A binder for this site on a bacterial Pleckstrin homology domain-containing protein from Companilactobacillus halodurans must cover a chemically mixed surface. Aromatic rings and methionines lie alongside an aspartate and the exposed backbone of glycine-containing loops, so nonpolar burial has to be reconciled with the needs of polar groups. All structures and changes in binding described here come from computation, not experiment.

The target sequence is: MISSIKTTSCFKFSLRKNVMTMFSYIQIIGQSTDAYKGYVDYSISKDKLSITLVRGMRKIKRIIIPISKITDINVGIFYGEDKISFIYDSKQFVFLNTGYGETQYFKDHFLRAVNAYQHTVSF

The starting binder, a helical protein of 78 residues, is: DDEERDREKLIALLREAIASADGASEEEIARQFDRLKELLERLGLSSMVNTIDYLIENGIYDPKEFKALYRAFLEMLQ

Here is the predicted structure of the unmutated complex.
């Protein structure tokens, strides 16, 4: 017997959590007008990475990065800390662990999205 | 006005949590989050709530990591 216990309110809440916004530290390395070092809100969907640069409680800039346009992905440990980097739009984006394990979520979900895209393009 | 009062309350709670972080029990960490969560949600800071939820859901109750996270929140808020 299939139960309908999964309520509508639970379904609505789950839909909003499907694209969860997370807090992290990032560096964007490029020309001086494009450089950034600081905290961001980010979210990862099936086909894109959304990054919102924040200062205080003010949103400064939003960067929408299609997974299909990301190159040069490097995942590793540098001096005992996780570091995930990639190239988009001729800039290097670097997600860094600053002391609370913040890169674990990003690494898991980012690589899942990249792997899904690469698998889809292959077929 | 109300947003600035909530922000000031949040900053004060973060400073209190940082000051008492060394030796904090899992129960104390959970209590700190319960108090912070309401303010974080009212201020629209869901990324901070989701980040703490992620740590707790994965059984991470390391006082040093929470202390570092709270400091990062303060840096962003100030």
């Amino acid at each position: 017997m299939i139960s309908s216990i999964k309520t509508t309110s639970c379904f609505k809440f789950s839909l909003r959590k499907n694209v969860m916004t997370m807090f992290s530290y990032i560096q964007i390395i490029g020309q001086s007008t494009d450089a950034y070092k600081g905290y961001v809100d980010y979210s990862i969907s099936k086909d894109k990475l959304s990054i919102t640069l924040v200062r205080g409680m003010r949103k400064i800039k939003r960067i929408i990065i299609p997974i299909s346009k990301i190159t040069d992905i490097n995942v590793g440990i540098f001096y005992g800390e996780d570091k995930i980097s990639f190239i988009y739009d001729s800039k290097q984006f670097v997600f860094l662990n600053t002391g609370y394990g913040e890169t674990q979520y990003f690494k898991d979900h980012f690589l899942r999205a990249v792997n899904a895209y690469q698998h889809t393009v292959s077929f | 006005d109300d947003e600035e009062r909530d922000r000031e309350k949040l900053i004060a709670l973060l400073r209190e949590a940082i000051a008492s972080a060394d030796g904090a029990s899992e129960e104390e960490i959970a209590r700190q989050f319960d108090r912070l969560k309401e303010l974080l949600e009212r201020l629209g800071l869901s990324s901070m709530v989701n980040t703490i939820d992620y740590l707790i859901e994965n059984g991470i109750y390391d006082p040093k990591e929470f202390k570092a996270l709270y400091r990062a929140f303060l840096e962003m808020l100030q």

The binder's third helix lies against target Met20 to Phe23, and its fourth reaches target Phe23, Tyr39, Tyr100 and the loop holding Gly56 and Met57. Each variant carries two replacements in the binder and is compared with the parent, the best design so far.

## Variant 1: S47Y and A72M

Binder Ser47 hydrogen-bonds to target Asp41 and rests against Thr21, Met22 and Phe23, while binder Ala72 meets target Phe23 and Tyr39. The predicted outcome of S47Y with A72M is a large loss of binding. The tyrosine keeps the serine's neighbours without its hydrogen bond, and the methionine extends to target Thr98 and Tyr100. Added bulk at one or both positions probably crowds the interface.

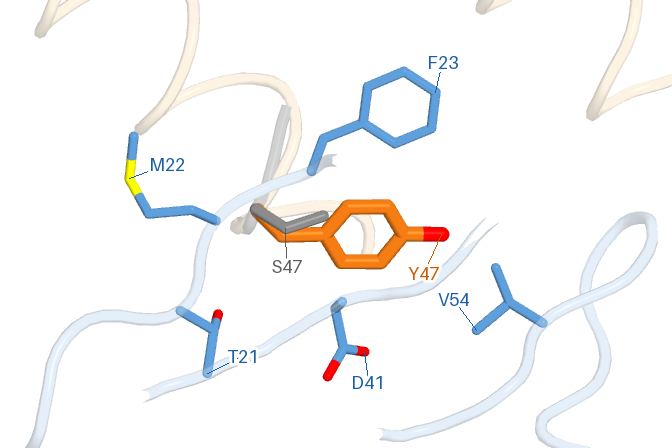
S47Y beside target Thr21, Met22, Phe23, Asp41 and Val54, with the old side chain gray, the new one orange and target residues blue. Each close-up shows one of several predicted models, with close polar atoms joined by dashes; some don't hold up in repeat predictions, and the text doesn't count them.

## Variant 2: L43V and L69D

Binder Leu43 touches target Met57, and binder Leu69 lies against target Phe23 and Tyr100. With L43V and L69D, affinity is estimated to be far below the parent's. The binder shifts, and the aspartate hydrogen-bonds to Tyr100 but leaves Phe23. A carboxylate is costly to bury among aromatic rings, although the valine may share the blame.

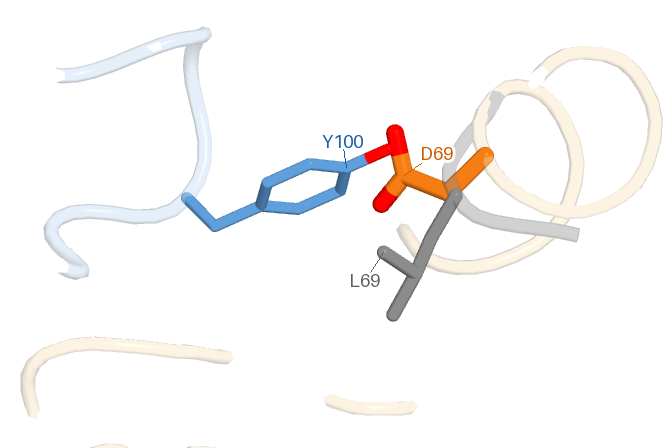
L69D near target Tyr100, with the old binder laid onto the new pose.

## Variant 3: L69F and M76I

Binder Leu69 spans target Phe23 and Tyr100. Binder Met76 touches target Phe23, Tyr39, Val54 and Gly56, and forms a backbone hydrogen bond with the last. If L69F and M76I are introduced, the computed verdict is severe impairment. The phenylalanine retains only Tyr100, and the isoleucine only Phe23 and Tyr39. Both are nonpolar, which suggests a problem of shape.

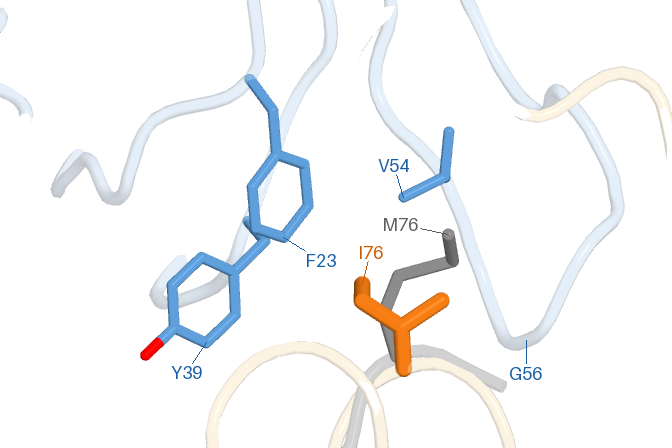
M76I with target Phe23, Tyr39, Val54 and Gly56.

## Variant 4: L69E and E75Y

Binder Leu69 contacts target Phe23 and Tyr100, and binder Glu75 hydrogen-bonds to target Tyr39. Following L69E and E75Y, predicted binding is greatly reduced. The complex cannot be modelled reliably, so no new contacts can be assigned. Placing a charge against the aromatic pair is a plausible cause.

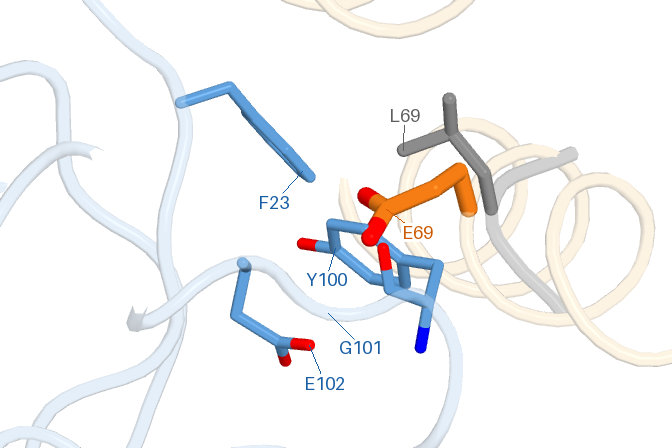
L69E near target Phe23, Tyr100, Gly101 and Glu102, with the variant laid onto the parent's pose.

## Variant 5: L69W and L77Q

Binder Leu69 sits against target Phe23 and Tyr100, and binder Leu77 against target Met57. The modelled outcome of L69W with L77Q is a steep loss of binding. The tryptophan touches only Tyr100, and the glutamine finds no lasting partner. The indole may be too large for the leucine's place, while a polar amide offers a methionine little.

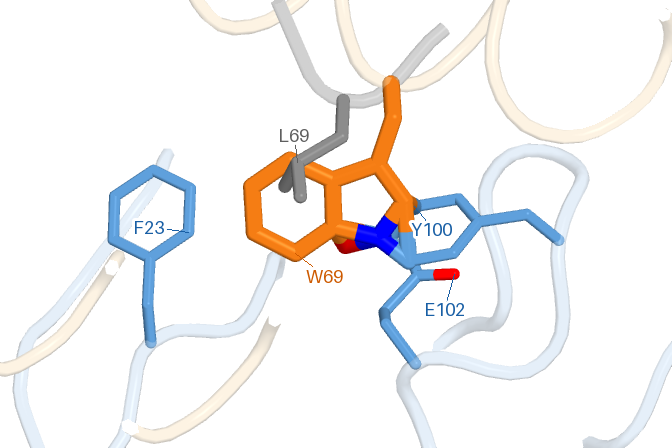
L69W with target Phe23, Tyr100 and Glu102.

## Variant 6: N50I and L77N

Binder Asn50 touches target Met20 and hydrogen-bonds to the backbone of Thr21; binder Leu77 meets target Met57. The affinity of the N50I, L77N variant is estimated to be much lower than the parent's. The isoleucine adds contact with target Met22 but cannot satisfy the Thr21 backbone, and the new asparagine stays beside Met57. Either mismatch in polarity could explain the result.

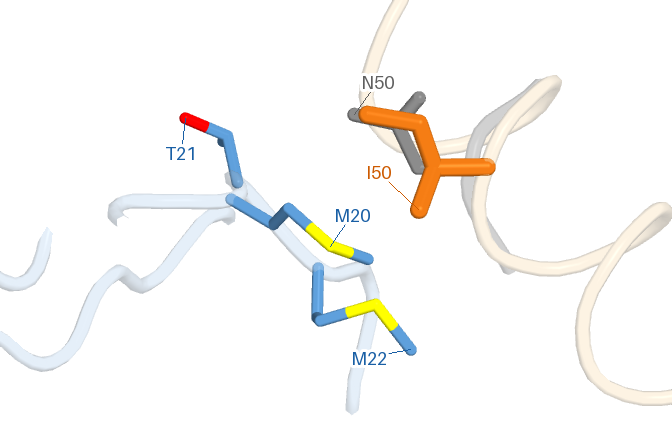
N50I with target Met20, Thr21 and Met22.

## Variant 7: A68L and F73Y

Binder Ala68 rests on target Gly99, and binder Phe73 on target Phe23. With A68L and F73Y introduced, the prediction is impaired binding. The leucine only grazes target Thr98, Gly99 and Tyr100, while the tyrosine keeps Phe23. A methyl group may fit the glycine loop better, or the added hydroxyl may be unwelcome in nonpolar surroundings.

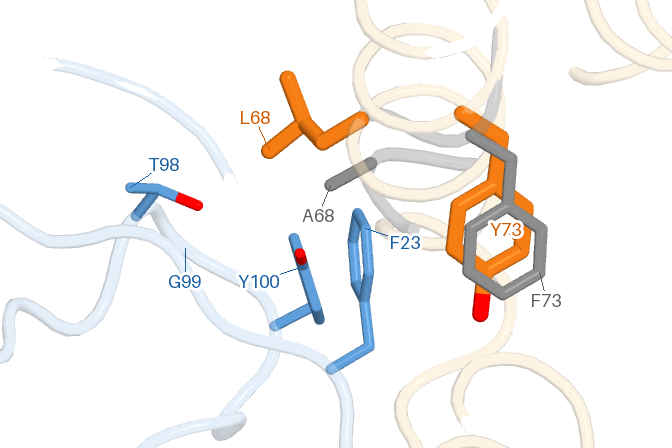
A68L and F73Y with target Phe23, Thr98, Gly99 and Tyr100.

## Variant 8: S47Q and Y54W

Binder Ser47 hydrogen-bonds to target Asp41, and binder Tyr54 lies on target Met22 and Tyr105. Following S47Q and Y54W, computed binding is essentially unaltered. The glutamine keeps the serine's neighbours but not its bond, and the tryptophan also reaches target Gly101 and Gln104. Both positions appear tolerant, unless a gain at one masks a loss at the other.

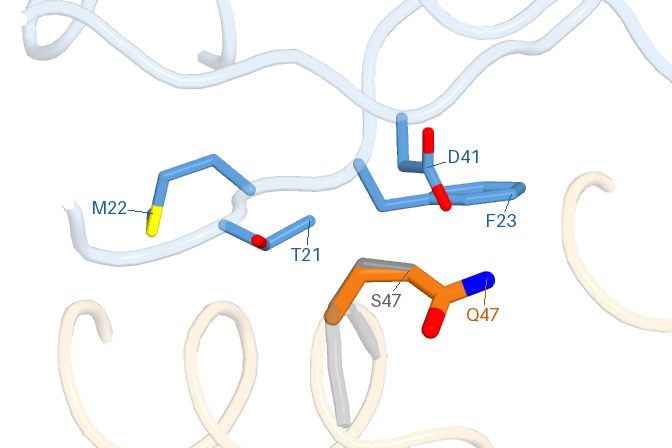
S47Q with target Thr21, Met22, Phe23 and Asp41.

## Variant 9: S47A and E65R

Binder Ser47 again gives up the hydroxyl that bonds to target Asp41, and binder Glu65 touches target Tyr100. The expected outcome of S47A with E65R is no real change in binding. The alanine fills the same niche, and the arginine stays on Tyr100. The bond to Asp41 thus seems dispensable, perhaps because water can satisfy the carboxylate.

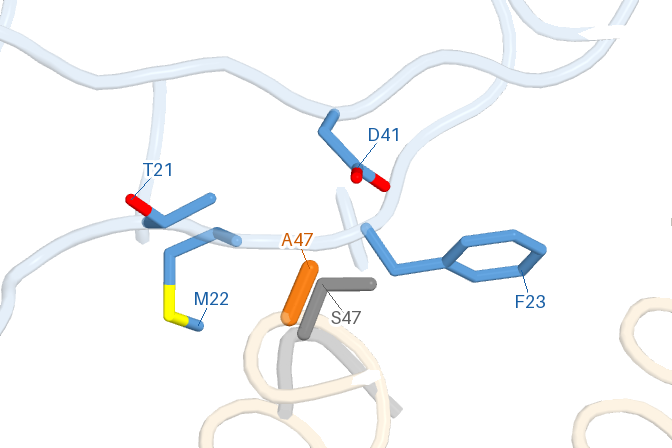
S47A with target Thr21, Met22, Phe23 and Asp41.

## Variant 10: L43A and M48A

Binder Leu43 contacts target Met57, and binder Met48 contacts target Phe23. After L43A and M48A, affinity is estimated to be lower than the parent's. The first alanine scarcely reaches Met57, the second has no stable partner, and binder Met76 loses target Tyr39 and Val54. Removing this much nonpolar volume probably loosens the packing.

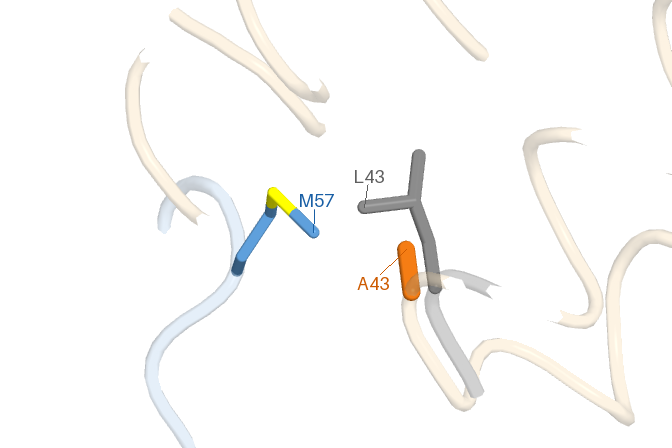
L43A beside target Met57.

## Variant 11: F73L and M76Y

Binder Phe73 and Met76 both touch target Phe23, and the methionine also reaches target Tyr39, Val54 and Gly56. If F73L and M76Y are introduced, the modelled verdict is little change. The leucine keeps Phe23, and the tyrosine keeps all but Gly56. Nonpolar cover of Phe23 apparently does not require a ring at binder position 73.

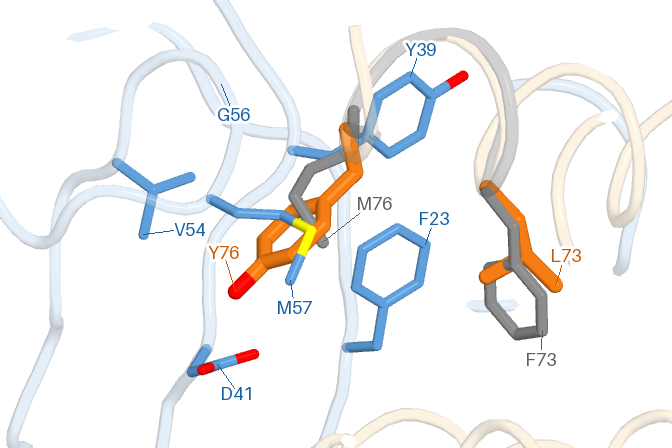
M76Y and F73L with target Phe23, Tyr39, Asp41, Val54, Gly56 and Met57.

## Variant 12: L43V and F73W

Binder Leu43 meets target Met57, and binder Phe73 meets target Phe23. Following L43V and F73W, predicted binding is sharply reduced. Both new residues keep those partners, but the binder shifts and its Ala72 leaves Phe23. The indole may wedge the surfaces apart, although L43V also accompanies the shift in variant 2.

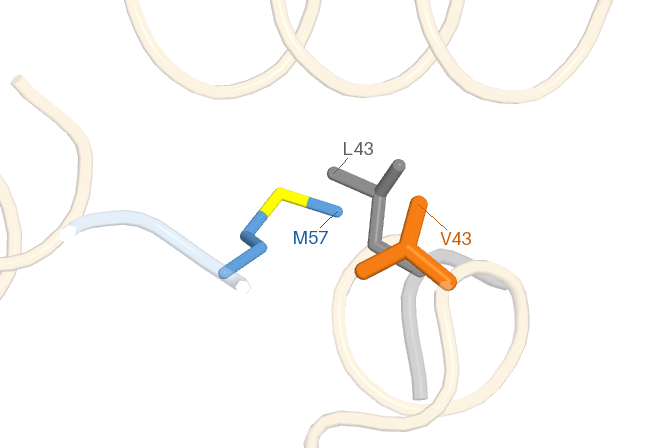
L43V beside target Met57.

## Variant 13: L69I and F73H

Binder Leu69 and Phe73 share target Phe23, with the leucine also touching target Tyr100. The computed outcome of L69I with F73H is a loss of binding. The isoleucine retains only Tyr100, and the histidine remains on Phe23. Branching nearer the backbone and a more polar ring may each weaken the packing around Phe23.

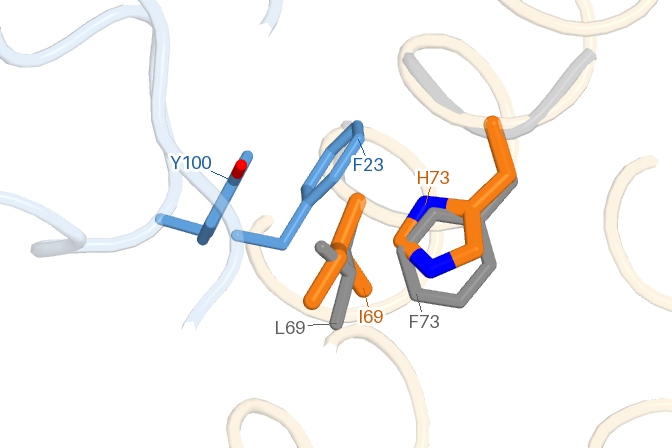
L69I and F73H with target Phe23 and Tyr100.

## Variant 14: Y54M and E65Y

Binder Tyr54 covers target Met22 and Tyr105, and binder Glu65 touches target Tyr100. With Y54M and E65Y, affinity is estimated to be close to the parent's. Both replacements preserve these contacts, and binder Ile60 now reaches target Phe11. A flexible nonpolar chain seems an adequate substitute for the ring at binder position 54.

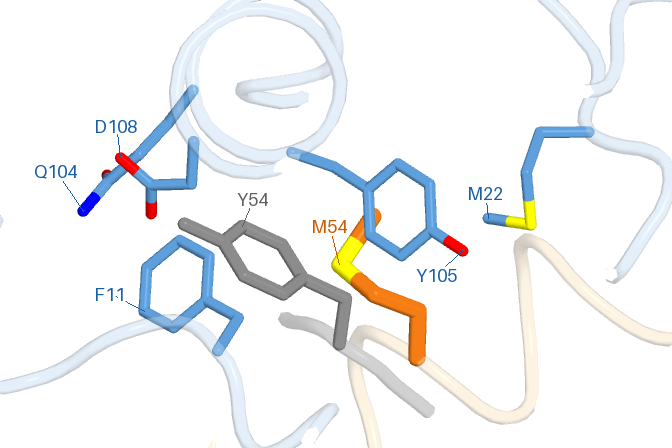
Y54M with target Phe11, Met22, Gln104, Tyr105 and Asp108.

## Variant 15: D2E and M76V

Binder Asp2 has no persistent target contact, whereas binder Met76 touches target Phe23, Tyr39, Val54 and Gly56. If D2E and M76V are introduced, the predicted verdict is improvement, and this variant becomes the parent. The glutamate remains off the interface. The valine keeps Phe23, Tyr39 and the backbone bond to Gly56, although binder Glu75 loses its hydrogen bond to Tyr39. Position makes M76V the likelier cause, perhaps through a compact fit with less flexibility to lose, but the contacts do not explain the gain.

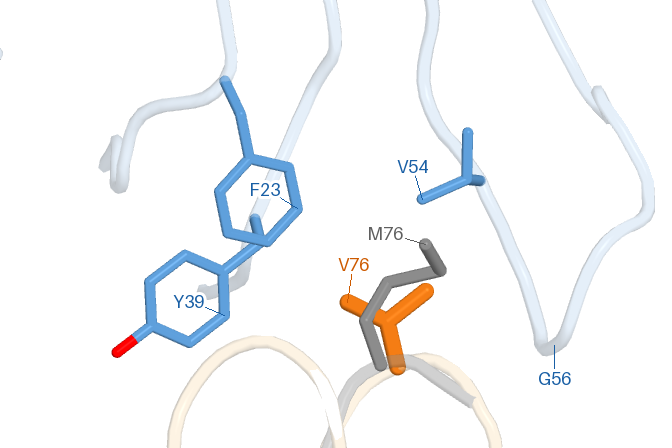
M76V with target Phe23, Tyr39, Val54 and Gly56.

## Variant 16: E65D and L77F

In the new parent, binder Glu65 touches target Tyr100 and binder Leu77 touches target Met57. Following E65D and L77F, modelled binding is reduced. The shorter aspartate only brushes target Gly99 and Tyr100, the phenylalanine trades Met57 for Gly56, and binder Val76 loses target Tyr39. The ring may be displacing the end of the helix.

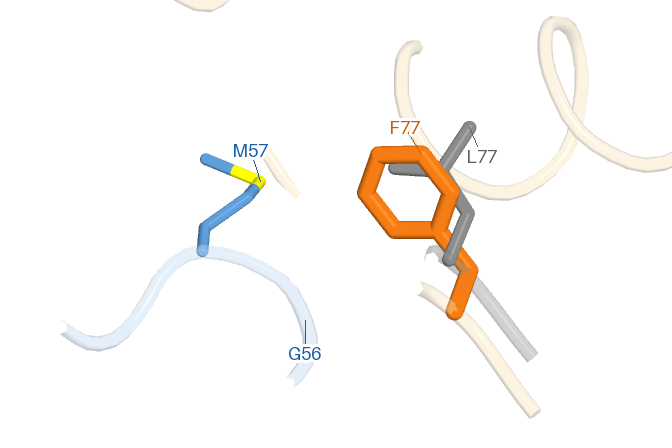
L77F with target Gly56 and Met57.

## Variant 17: E65P and E75D

Binder Glu65 lies on target Tyr100, and binder Glu75 on target Tyr39. The predicted outcome of E65P with E75D is no appreciable change in binding. Each replacement keeps its tyrosine partner. The tolerance of proline suggests that binder position 65 needs neither a charge nor a long chain.

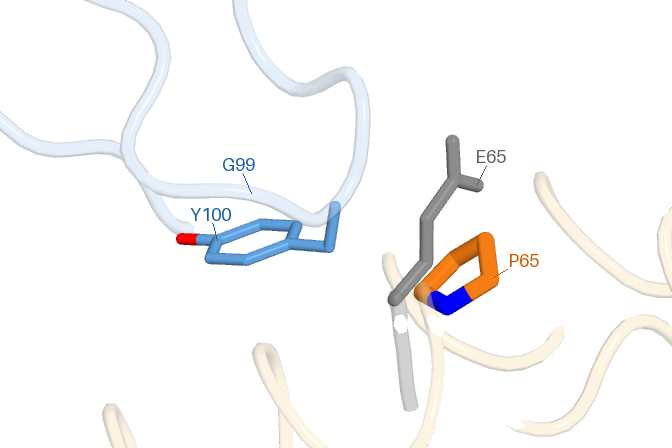
E65P with target Gly99 and Tyr100.

## Variant 18: E65R and L77V

Binder Glu65 contacts target Tyr100, and binder Leu77 contacts target Met57. The affinity of the E65R, L77V variant is estimated to be higher than the parent's, so both replacements are carried forward. Both partners are retained, while binder Glu3 leaves Met57 and binder Val76 loses its backbone bond to target Gly56. Arginine can interact favourably with an aromatic ring, and valine may fit Met57 more neatly. Since E65R brings no predicted gain alongside S47A in variant 9, neither replacement can be credited alone.

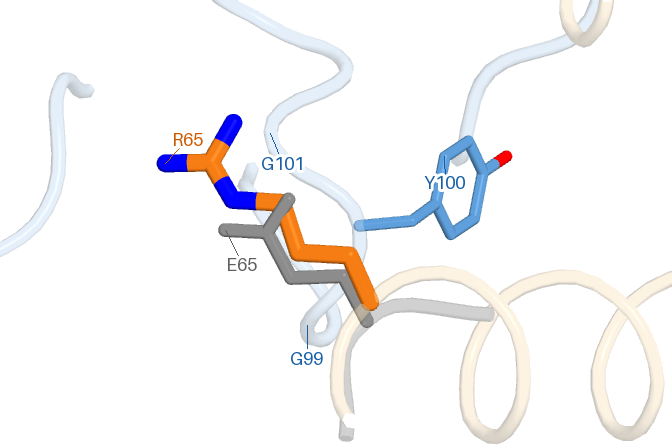
E65R with target Gly99, Tyr100 and Gly101.

## Variant 19: S47A and V49A

Binder Ser47 still hydrogen-bonds to target Asp41, while binder Val49 has no regular target partner. If S47A and V49A are introduced, the computed verdict is no real change, and the parent is kept. Ala47 keeps the serine's neighbours, and Ala49 stays off the interface. This supports the inference that the serine's hydrogen bond contributes little.

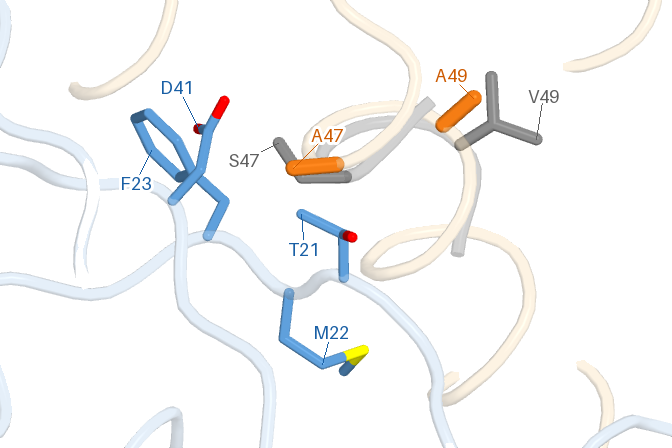
S47A and V49A with target Thr21, Met22, Phe23 and Asp41.

## What the predictions favor

The best design is variant 18, which carries D2E, E65R, M76V and L77V. Its interface is modelled with confidence, and it is predicted to bind better than the starting design.

Its sequence is: DEEERDREKLIALLREAIASADGASEEEIARQFDRLKELLERLGLSSMVNTIDYLIENGIYDPKRFKALYRAFLEVVQ

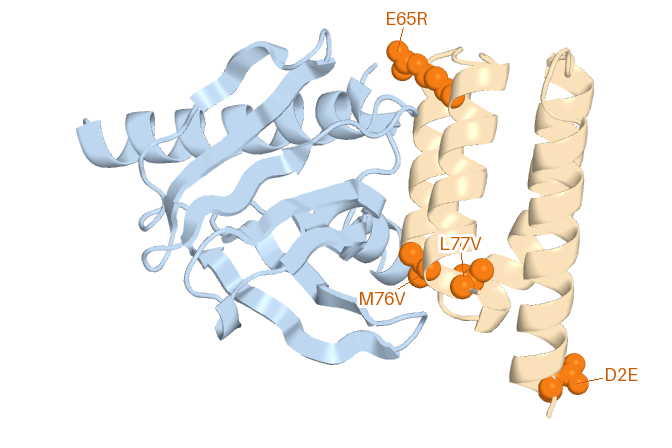
The final complex, with the target pale blue, the binder pale orange and side chains that differ from the start as orange spheres.

The predictions favor close nonpolar packing around target Phe23, Tyr39 and Tyr100, though paired replacements leave individual contributions uncertain. On the binder, this means methionine at 48, phenylalanine or leucine at 73, alanine at 68 and 72, and valine at 76. Leucine is preferred at 69, where every variant with a substitute fares worse, even though it touches only Tyr100 in the final model. Target Met57 is best served by valine at binder position 77, with leucine retained at 43.

Among the binder's polar residues, Asn50 and Thr51 hydrogen-bond to the target backbone and seem worth keeping, although Thr51 is untested. The side-chain bonds to target Asp41 and Tyr39 appear optional. Binder position 54 accepts tyrosine, tryptophan or methionine, and 65 accepts varied partners for Tyr100, with arginine in the best design. The predictions argue against acidic or aromatic residues at binder position 69, larger or more polar rings at 73, amides or phenylalanine at 77, and the combination of bulky side chains at 47 and 72.